Interviewer: The target is Smoothened, with this sequence: AMADIGSDKCKKTTTCEPLKYNICLGSVLPYALTSTVLAEDSSSQDEVHDKLSLWSGLRNAPRCWDAIRPLLCAVYMPKCEGGKVELPSQGLCQTTRVPCAIVARERGWPDFLKCTTDYFPEGCPNE

The starting minibinder is: QKSAEKKKLLRILKKYFERAVEHEDDELFSILMKFQFKKPLTEKKMKKFLEENKEFLEEFDKKYQ

Predicted complex (target, then binder):
């Protein structure tokens, strides 16, 4: 029905696994299951943990850091429920563009962190 | 879980990432992004990265002493 259609475009099918680390960039996560499927540069939660440690280097650009922390957590440690994770919204991604422009031009970011509609759909509940 | 050597290498890479951002060094940032998107981040790959980019990193260190 209607919910199935909307959910499909805003979610990605994966295998849910228990969170190994319940903190993401200083925030306690309120859920038990996750998946690494959205972070194409990572294949395991240990790798995610290592990669997030490197991303914290953006603390030296504090306006970017404040804007990108929620996006990084939604990409690297998303809530997984019923074999699906929610894709971060286009709106969430766009909040990072101006604050992070000083850090790098578009080509300096990995594809899965560029605000394309393939990775960050429009019209999802978290916009 | 992680060896002490791996933790040390991660700390070194994190410091270069922090400095690239601090100094707005677009070239170092791009090199770091291309590296960290290889799977997985192993001790061997981190050592290889530091060796392959040794001259560049030494020049970066001199520039921003």
């Amino acid at each position: 029905a209607m919910a199935d259609i909307g959910s499909d475009k805003c979610k990605k099918t994966t295998t849910c696994e228990p969170l190994k680390y319940n903190i993401c960039l200083g925030s306690v996560l309120p859920y038990a299951l996750t998946s690494t499927v959205l972070a194409e540069d990572s294949s395991s939660q240990d790798e995610v943990h290592d990669k997030l440690s490197l991303w914290s280097g953006l603390r030296n650009a504090p306006r970017c850091w404040d804007a990108i922390r929620p996006l990084l957590c939604a990409v690297y440690m998303p809530k997984c429920e019923g074999g699906k994770v929610e894709l971060p919204s286009q709106g969430l991604c766009q909040t990072t563009r101006v604050p992070c422009a000083i850090v790098a031009r578009e080509r300096g970011w990995p594809d899965f962190l560029k605000c394309t509609t393939d990775y960050f759909p429009e019209g999802c509940p978290n916009e | 879980q992680k060896s002490a050597e791996k933790k040390k290498l991660l700390r070194i890479l994190k410091k270069y990432f922090e400095r690239a951002v601090e100094h707005e060094d677009d070239e170092l940032f791009s090199i770091l992004m291309k590296f960290q998107f290889k799977k997985p981040l192993t001790e061997k790959k981190m050592k290889k990265f530091l060796e392959e980019n040794k001259e560049f990193l030494e020049e970066f260190d001199k520039k921003y002493q």

Designer: All structures and outcomes here are computed predictions, untested by experiment.

Interviewer: Tell me plainly whether P40G in the binder helps or harms binding.

Designer: It's predicted to help. The loop proline rests against target E47, whereas glycine makes a backbone hydrogen bond to it, and binder K38 gains one to target K51. A more flexible loop may place its backbone better. This becomes the baseline.

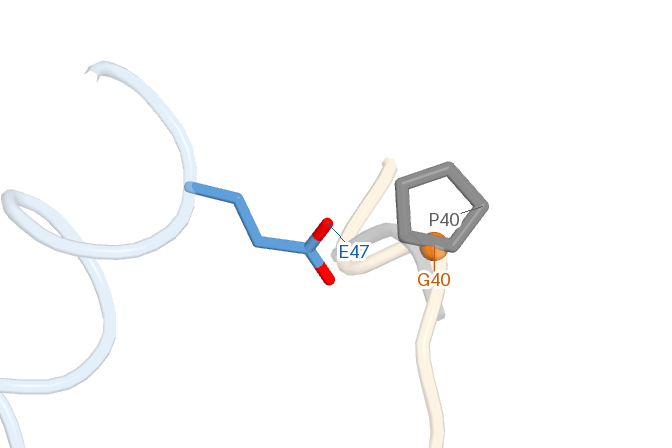
P40G near target E47, with the old side chain gray, the new one orange and target residues blue. Dashes in these pictures mark polar contacts in a single prediction; the text counts only contacts that most of the models share.

Interviewer: Would Q36I make the binder better?

Designer: Probably, yes. Both residues, on helix 2, touch target L54 and make a backbone hydrogen bond to target K51. The contacts don't explain the gain, though a nonpolar side chain plausibly suits the leucine better. I36 is kept.

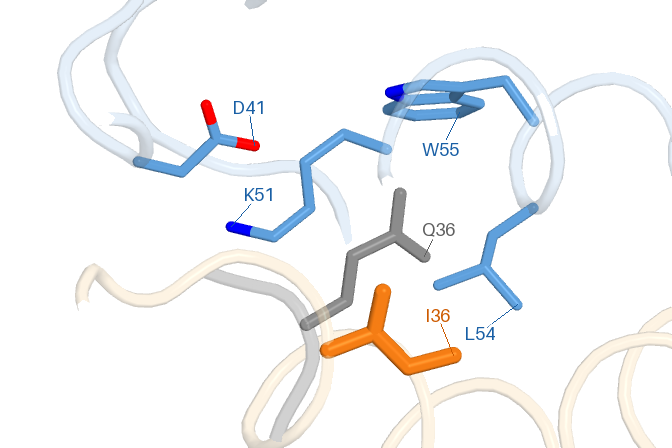
Q36I with target D41, K51, L54 and W55.

Interviewer: Is E22R a gain-of-affinity substitution?

Designer: No, predicted affinity is about unchanged. This helix 1 position lies against target N60 with either charge, suggesting charge matters little here. E22 stays.

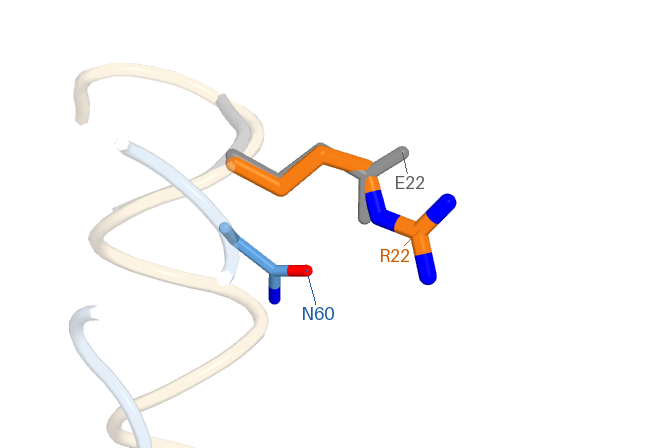
E22R beside target N60.

Interviewer: Would the M33Y mutant bind better or worse than the baseline?

Designer: Worse, by prediction. Methionine on helix 2 fits against target W55, G108 and W109. Tyrosine keeps W55 but trades the others for R107, and binder F29 loses target A104. The rigid, polar-tipped ring may fit this patch less well.

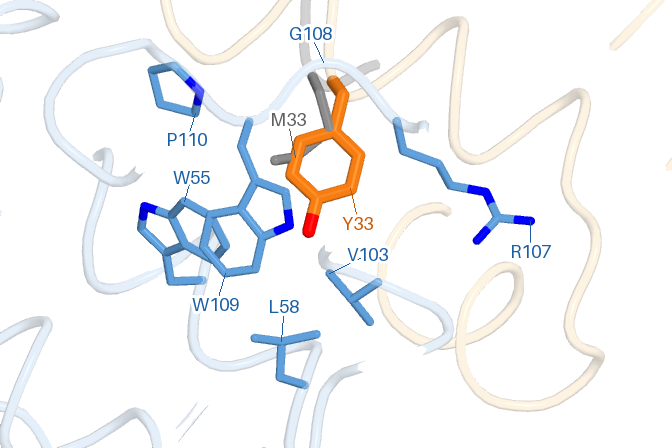
M33Y among target W55, R107, G108 and W109.

Interviewer: Can V21I with M33R be regarded as beneficial?

Designer: No, the pair is modelled as detrimental. On helix 1, isoleucine gains target L58 but gives up A61 and V103. Arginine loses target W55 and W109, only grazing V103 and G108. A charge in that nonpolar patch is a likely cost, but either substitution could contribute.

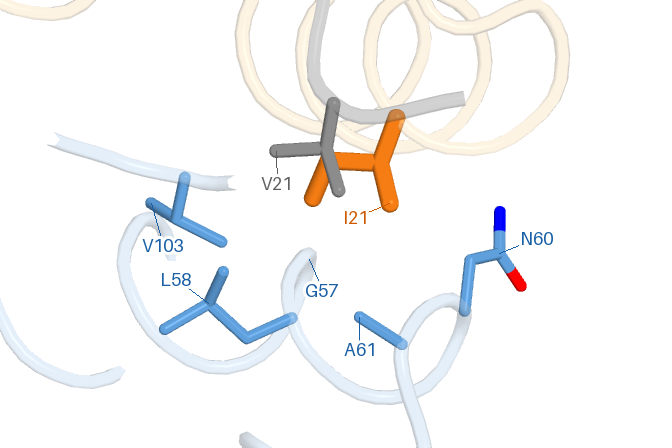
V21I with target L58, N60, A61 and V103.

Interviewer: Assume E22L, E24Y, I36Q and K38Y are introduced. Is binding predicted to drop?

Designer: Yes, it is. L22 still meets target N60, and Y24 leans more on target I102. Y38 reaches target W55, P110 and F112, but the backbone bonds from binder positions 36 and 38 to target K51 both vanish, and Q36 has no stable contact. Those losses may outweigh the added aromatic packing.

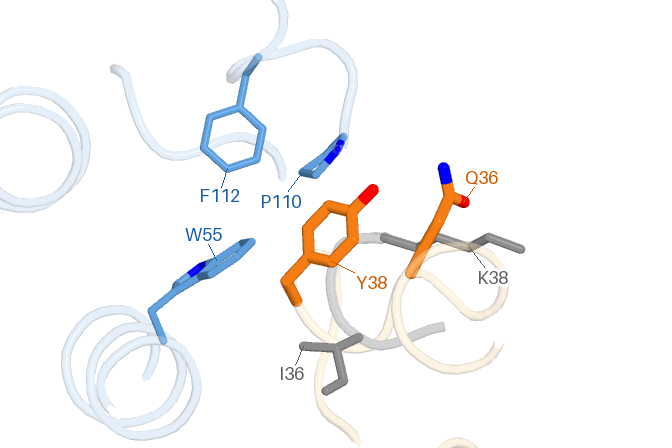
K38Y and I36Q near target W55, P110 and F112, with the old binder laid onto the new pose.

Interviewer: Do K6Y and E22Y together help or harm?

Designer: They help, according to the prediction. On helix 1, Y6 replaces a salt bridge to target D50 with a hydrogen bond and packing, while Y22 keeps the contact with target N60. Binder K14 also gains a hydrogen bond to target S53. Neither tyrosine can take sole credit, and both join the baseline.

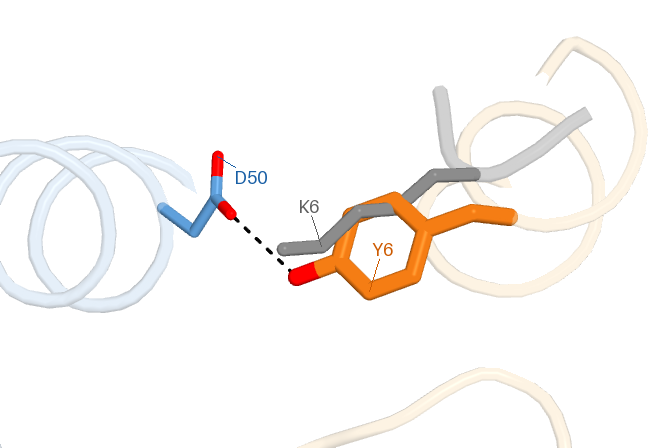
K6Y beside target D50.

Interviewer: Would L13K, E18Q, I36V and F37W improve the binder?

Designer: Probably not; it looks far worse. Position 13 still only brushes target L54, and Q18 loses target G57. On helix 2, W37 hydrogen-bonds to target Y76 but leaves D41 and K51, while V36 and K38 lose their backbone bonds to target K51. Tryptophan's bulk may displace this stretch, though that isn't isolated.

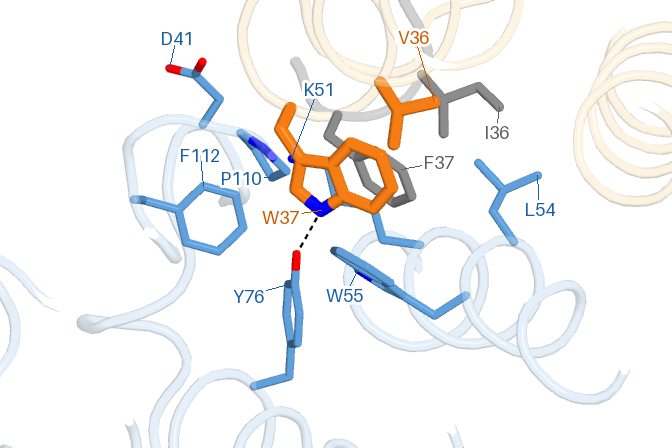
F37W and I36V with target D41, K51, L54, W55 and Y76.

Interviewer: Does K38S with K39P raise affinity?

Designer: No, it reduces predicted affinity. S38 keeps the backbone bond to target K51. K39 lies along target E40, D41 and S42, bonding backbone to backbone with D41, whereas proline only touches D41. Proline has no amide hydrogen to donate, which may explain the lost bond.

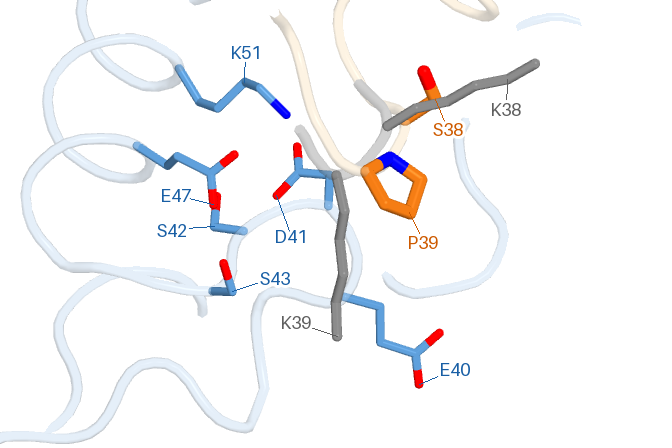
K39P and K38S with target E40, D41, S42 and K51.

Interviewer: Would K38S alone bind better or worse than the baseline?

Designer: Worse, as modelled, so proline needn't bear all the blame. The bond to target K51 survives, and binder K39 slips off target S42. These small changes don't clearly explain the drop.

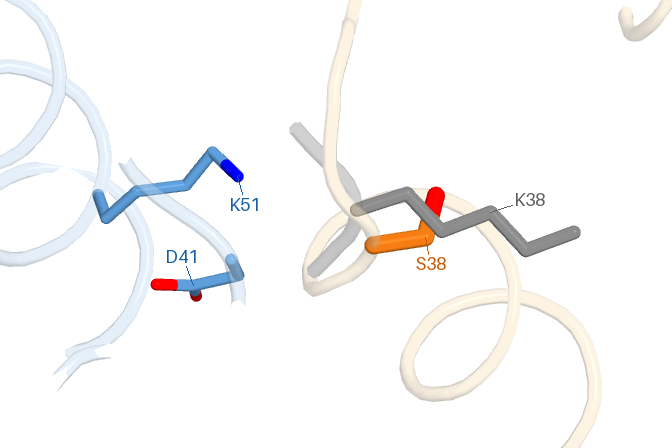
K38S near target D41 and K51.

Interviewer: Are E18D and D26V together beneficial?

Designer: No, they're predicted to be detrimental. D18 gains a salt bridge to target R59 but stops touching G57. At the start of helix 2, valine cannot keep D26's salt bridge to target R105. The new charge pair may not repay those losses.

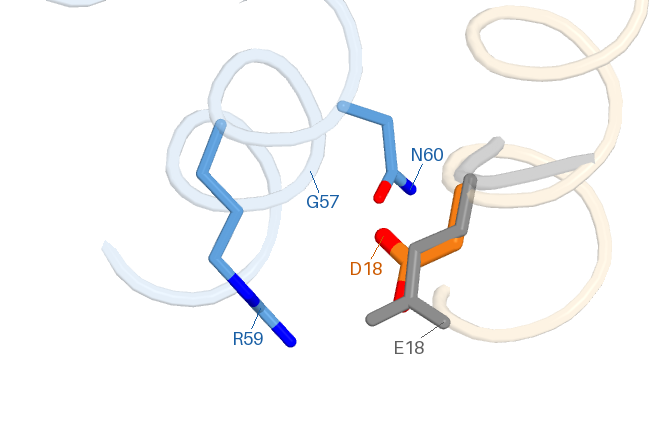
E18D with target G57, R59 and N60.

Interviewer: Assume the binder carries F56L. Is binding expected to drop?

Designer: No, it's expected to stay level. Neither side chain at this helix 3 position holds a contact with the target. The baseline stands.

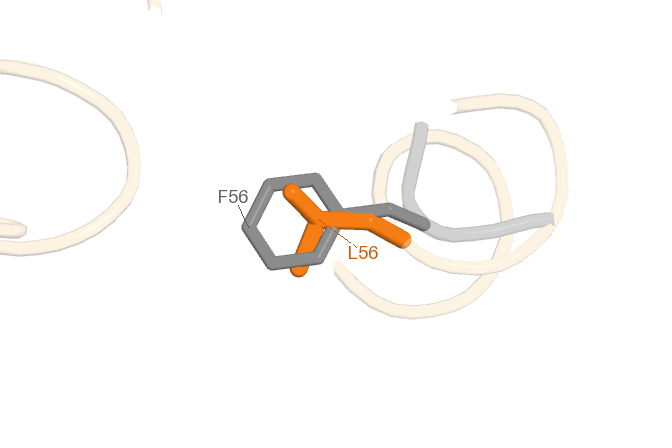
F56L, with no target residue close enough to draw.

Interviewer: Do L13Y, E24P, M33F and K39T help or harm?

Designer: Neither, really, in the prediction. The binder shifts on the target. Y13 settles against target L54, P24 meets V103, and F33 keeps W55 while trading G108 and W109 for L58. T39 leaves target E40 to S42 for a backbone bond to K51. Gains and losses may cancel, and none is kept.

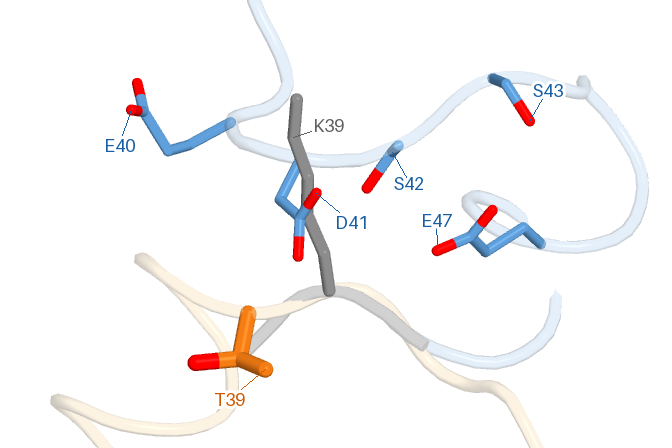
K39T near target E40, D41 and S42.

Interviewer: Would K14E, V21T, D26K and L41G make a better binder?

Designer: Probably not; it looks much worse. E14 retains the hydrogen bond to target S53, but the more polar T21 loses target L58 and A61. K26 forfeits the salt bridge to target R105. In the loop, G41 loses the backbone bond to target E47 and scarcely reaches K51. The damage could come from several places.

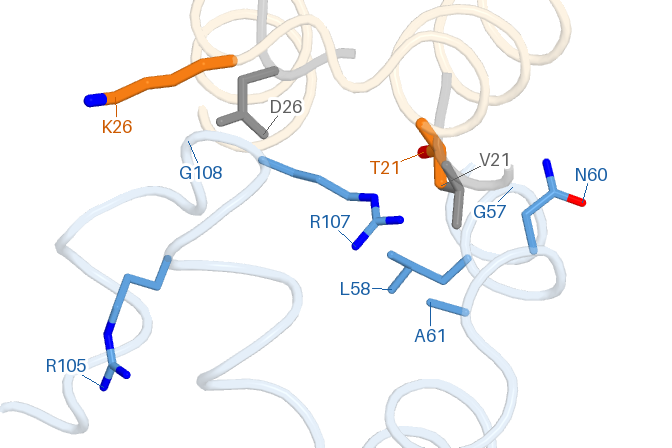
V21T and D26K with target L58, N60, A61, R105 and R107.

Interviewer: Is the Y6L, L10W, F17D and D26S mutant a gain in affinity?

Designer: No, predicted affinity falls sharply. L6 lets go of target D50, W10 keeps leucine's partners, and S26 loses target R105. F17, on helix 1, covers target L54, W55, G57 and L58, whereas aspartate only skims L54 and G57. A charge facing that greasy surface is a plausible cause among several.

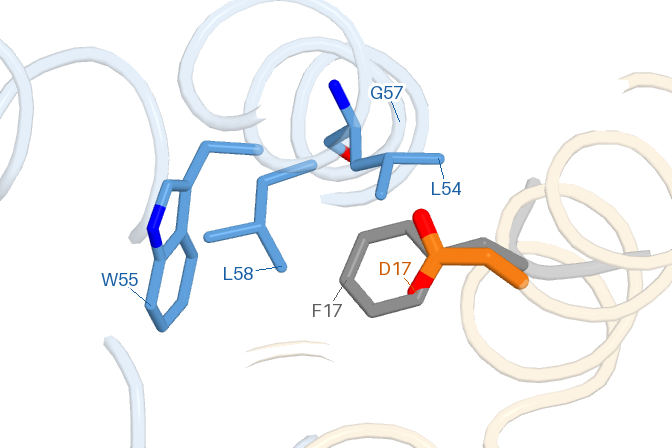
F17D with target L54, W55, G57 and L58.

Interviewer: Would the F17M, E18S, F37G and K38S mutant bind better or worse?

Designer: Better than the baseline, by prediction. M17 holds target L54 and W55, S18 keeps the backbone bond to target N60, and S38 the one to K51. G37 gives up most of phenylalanine's packing. Meanwhile binder V21, F29 and M33 gain target G57, L58 and A104, respectively. Smaller side chains may let the helices settle differently. All four are kept, even though K38S alone looks worse.

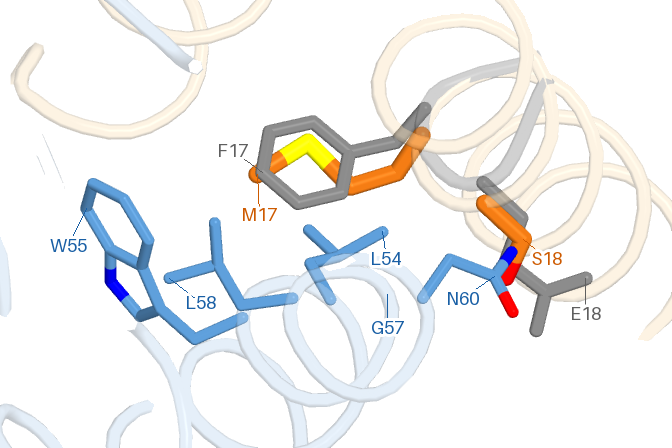
F17M and E18S with target L54, W55, G57, L58 and N60.

Interviewer: Can K14Q be regarded as beneficial?

Designer: No, it's modelled as inconsequential. Glutamine on helix 1 keeps lysine's packing against target S53 and L54 and adds a hydrogen bond to S53. Such a bond may gain little over bonding to water. K14 stays.

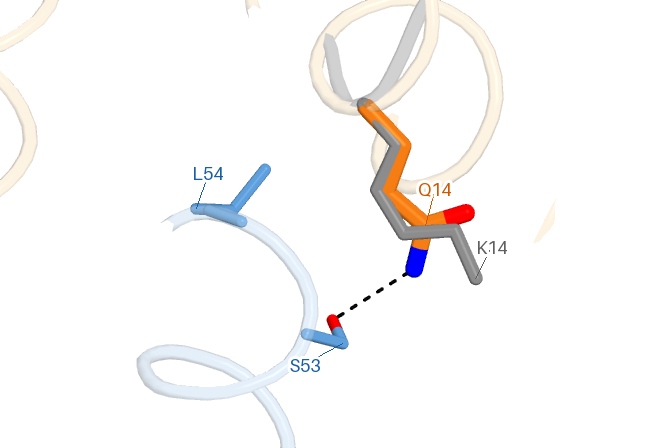
K14Q beside target S53 and L54.

Interviewer: Assume S38N and G40D are introduced. Is binding predicted to drop?

Designer: Yes, predicted to drop. Binder positions 36, 38 and 40 all lose backbone bonds to target K51, though K39 gains one. D40 also loses glycine's backbone pairing with target D41 and sits near target E47. Repulsion and a less flexible loop could both contribute.

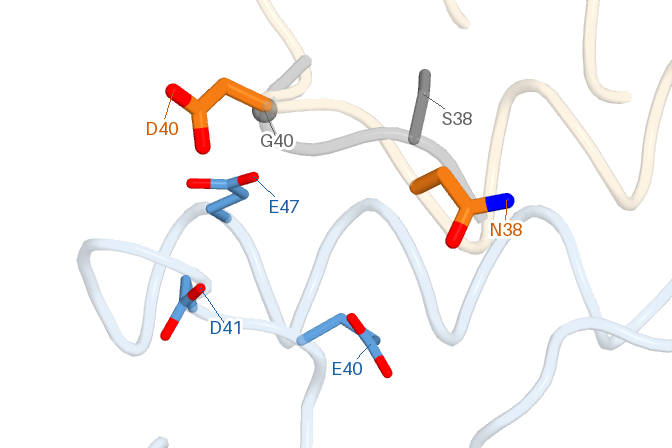
G40D and S38N near target E40, D41 and E47.

Interviewer: Which design is best overall?

Designer: The one carrying K6Y, F17M, E18S, E22Y, Q36I, F37G, K38S and P40G. It is predicted to bind far better than the start, with a confidently modelled interface.

Its sequence is: QKSAEYKKLLRILKKYMSRAVYHEDDELFSILMKFIGSKGLTEKKMKKFLEENKEFLEEFDKKYQ

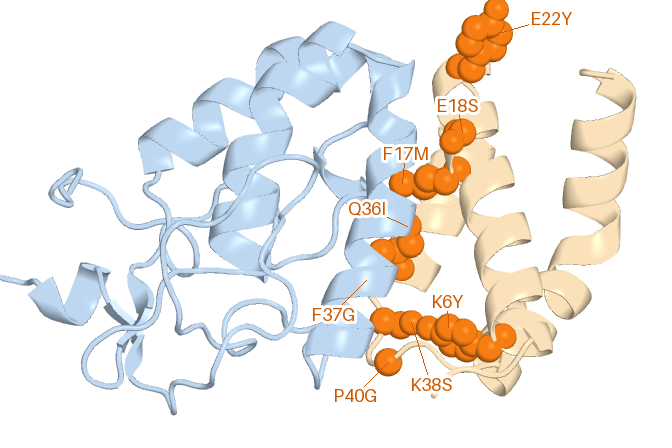
The final complex, with the target pale blue, the binder pale orange and side chains that differ from the start as orange spheres.

Interviewer: What does this target want from a binder?

Designer: The predictions favor nonpolar cover over target L54, W55 and L58 and the stretch from V103 to W109, supplied by binder L10, M17, V21, F29, M33 and I36. Around it they favor Y6 against target D50 and an acidic residue at binder 26 facing target R105, though neither is tested alone. They also favor glycine at binder 40, with the backbone at 36, 38 and 40 bonding to target K51, and L41 packed alongside.

They disfavor tyrosine at binder 33 and, on evidence from combined substitutions, charges at 17 or 33, proline at 39 and an acid at 40. Extra bulk or another hydrogen bond is no guarantee of better predicted binding.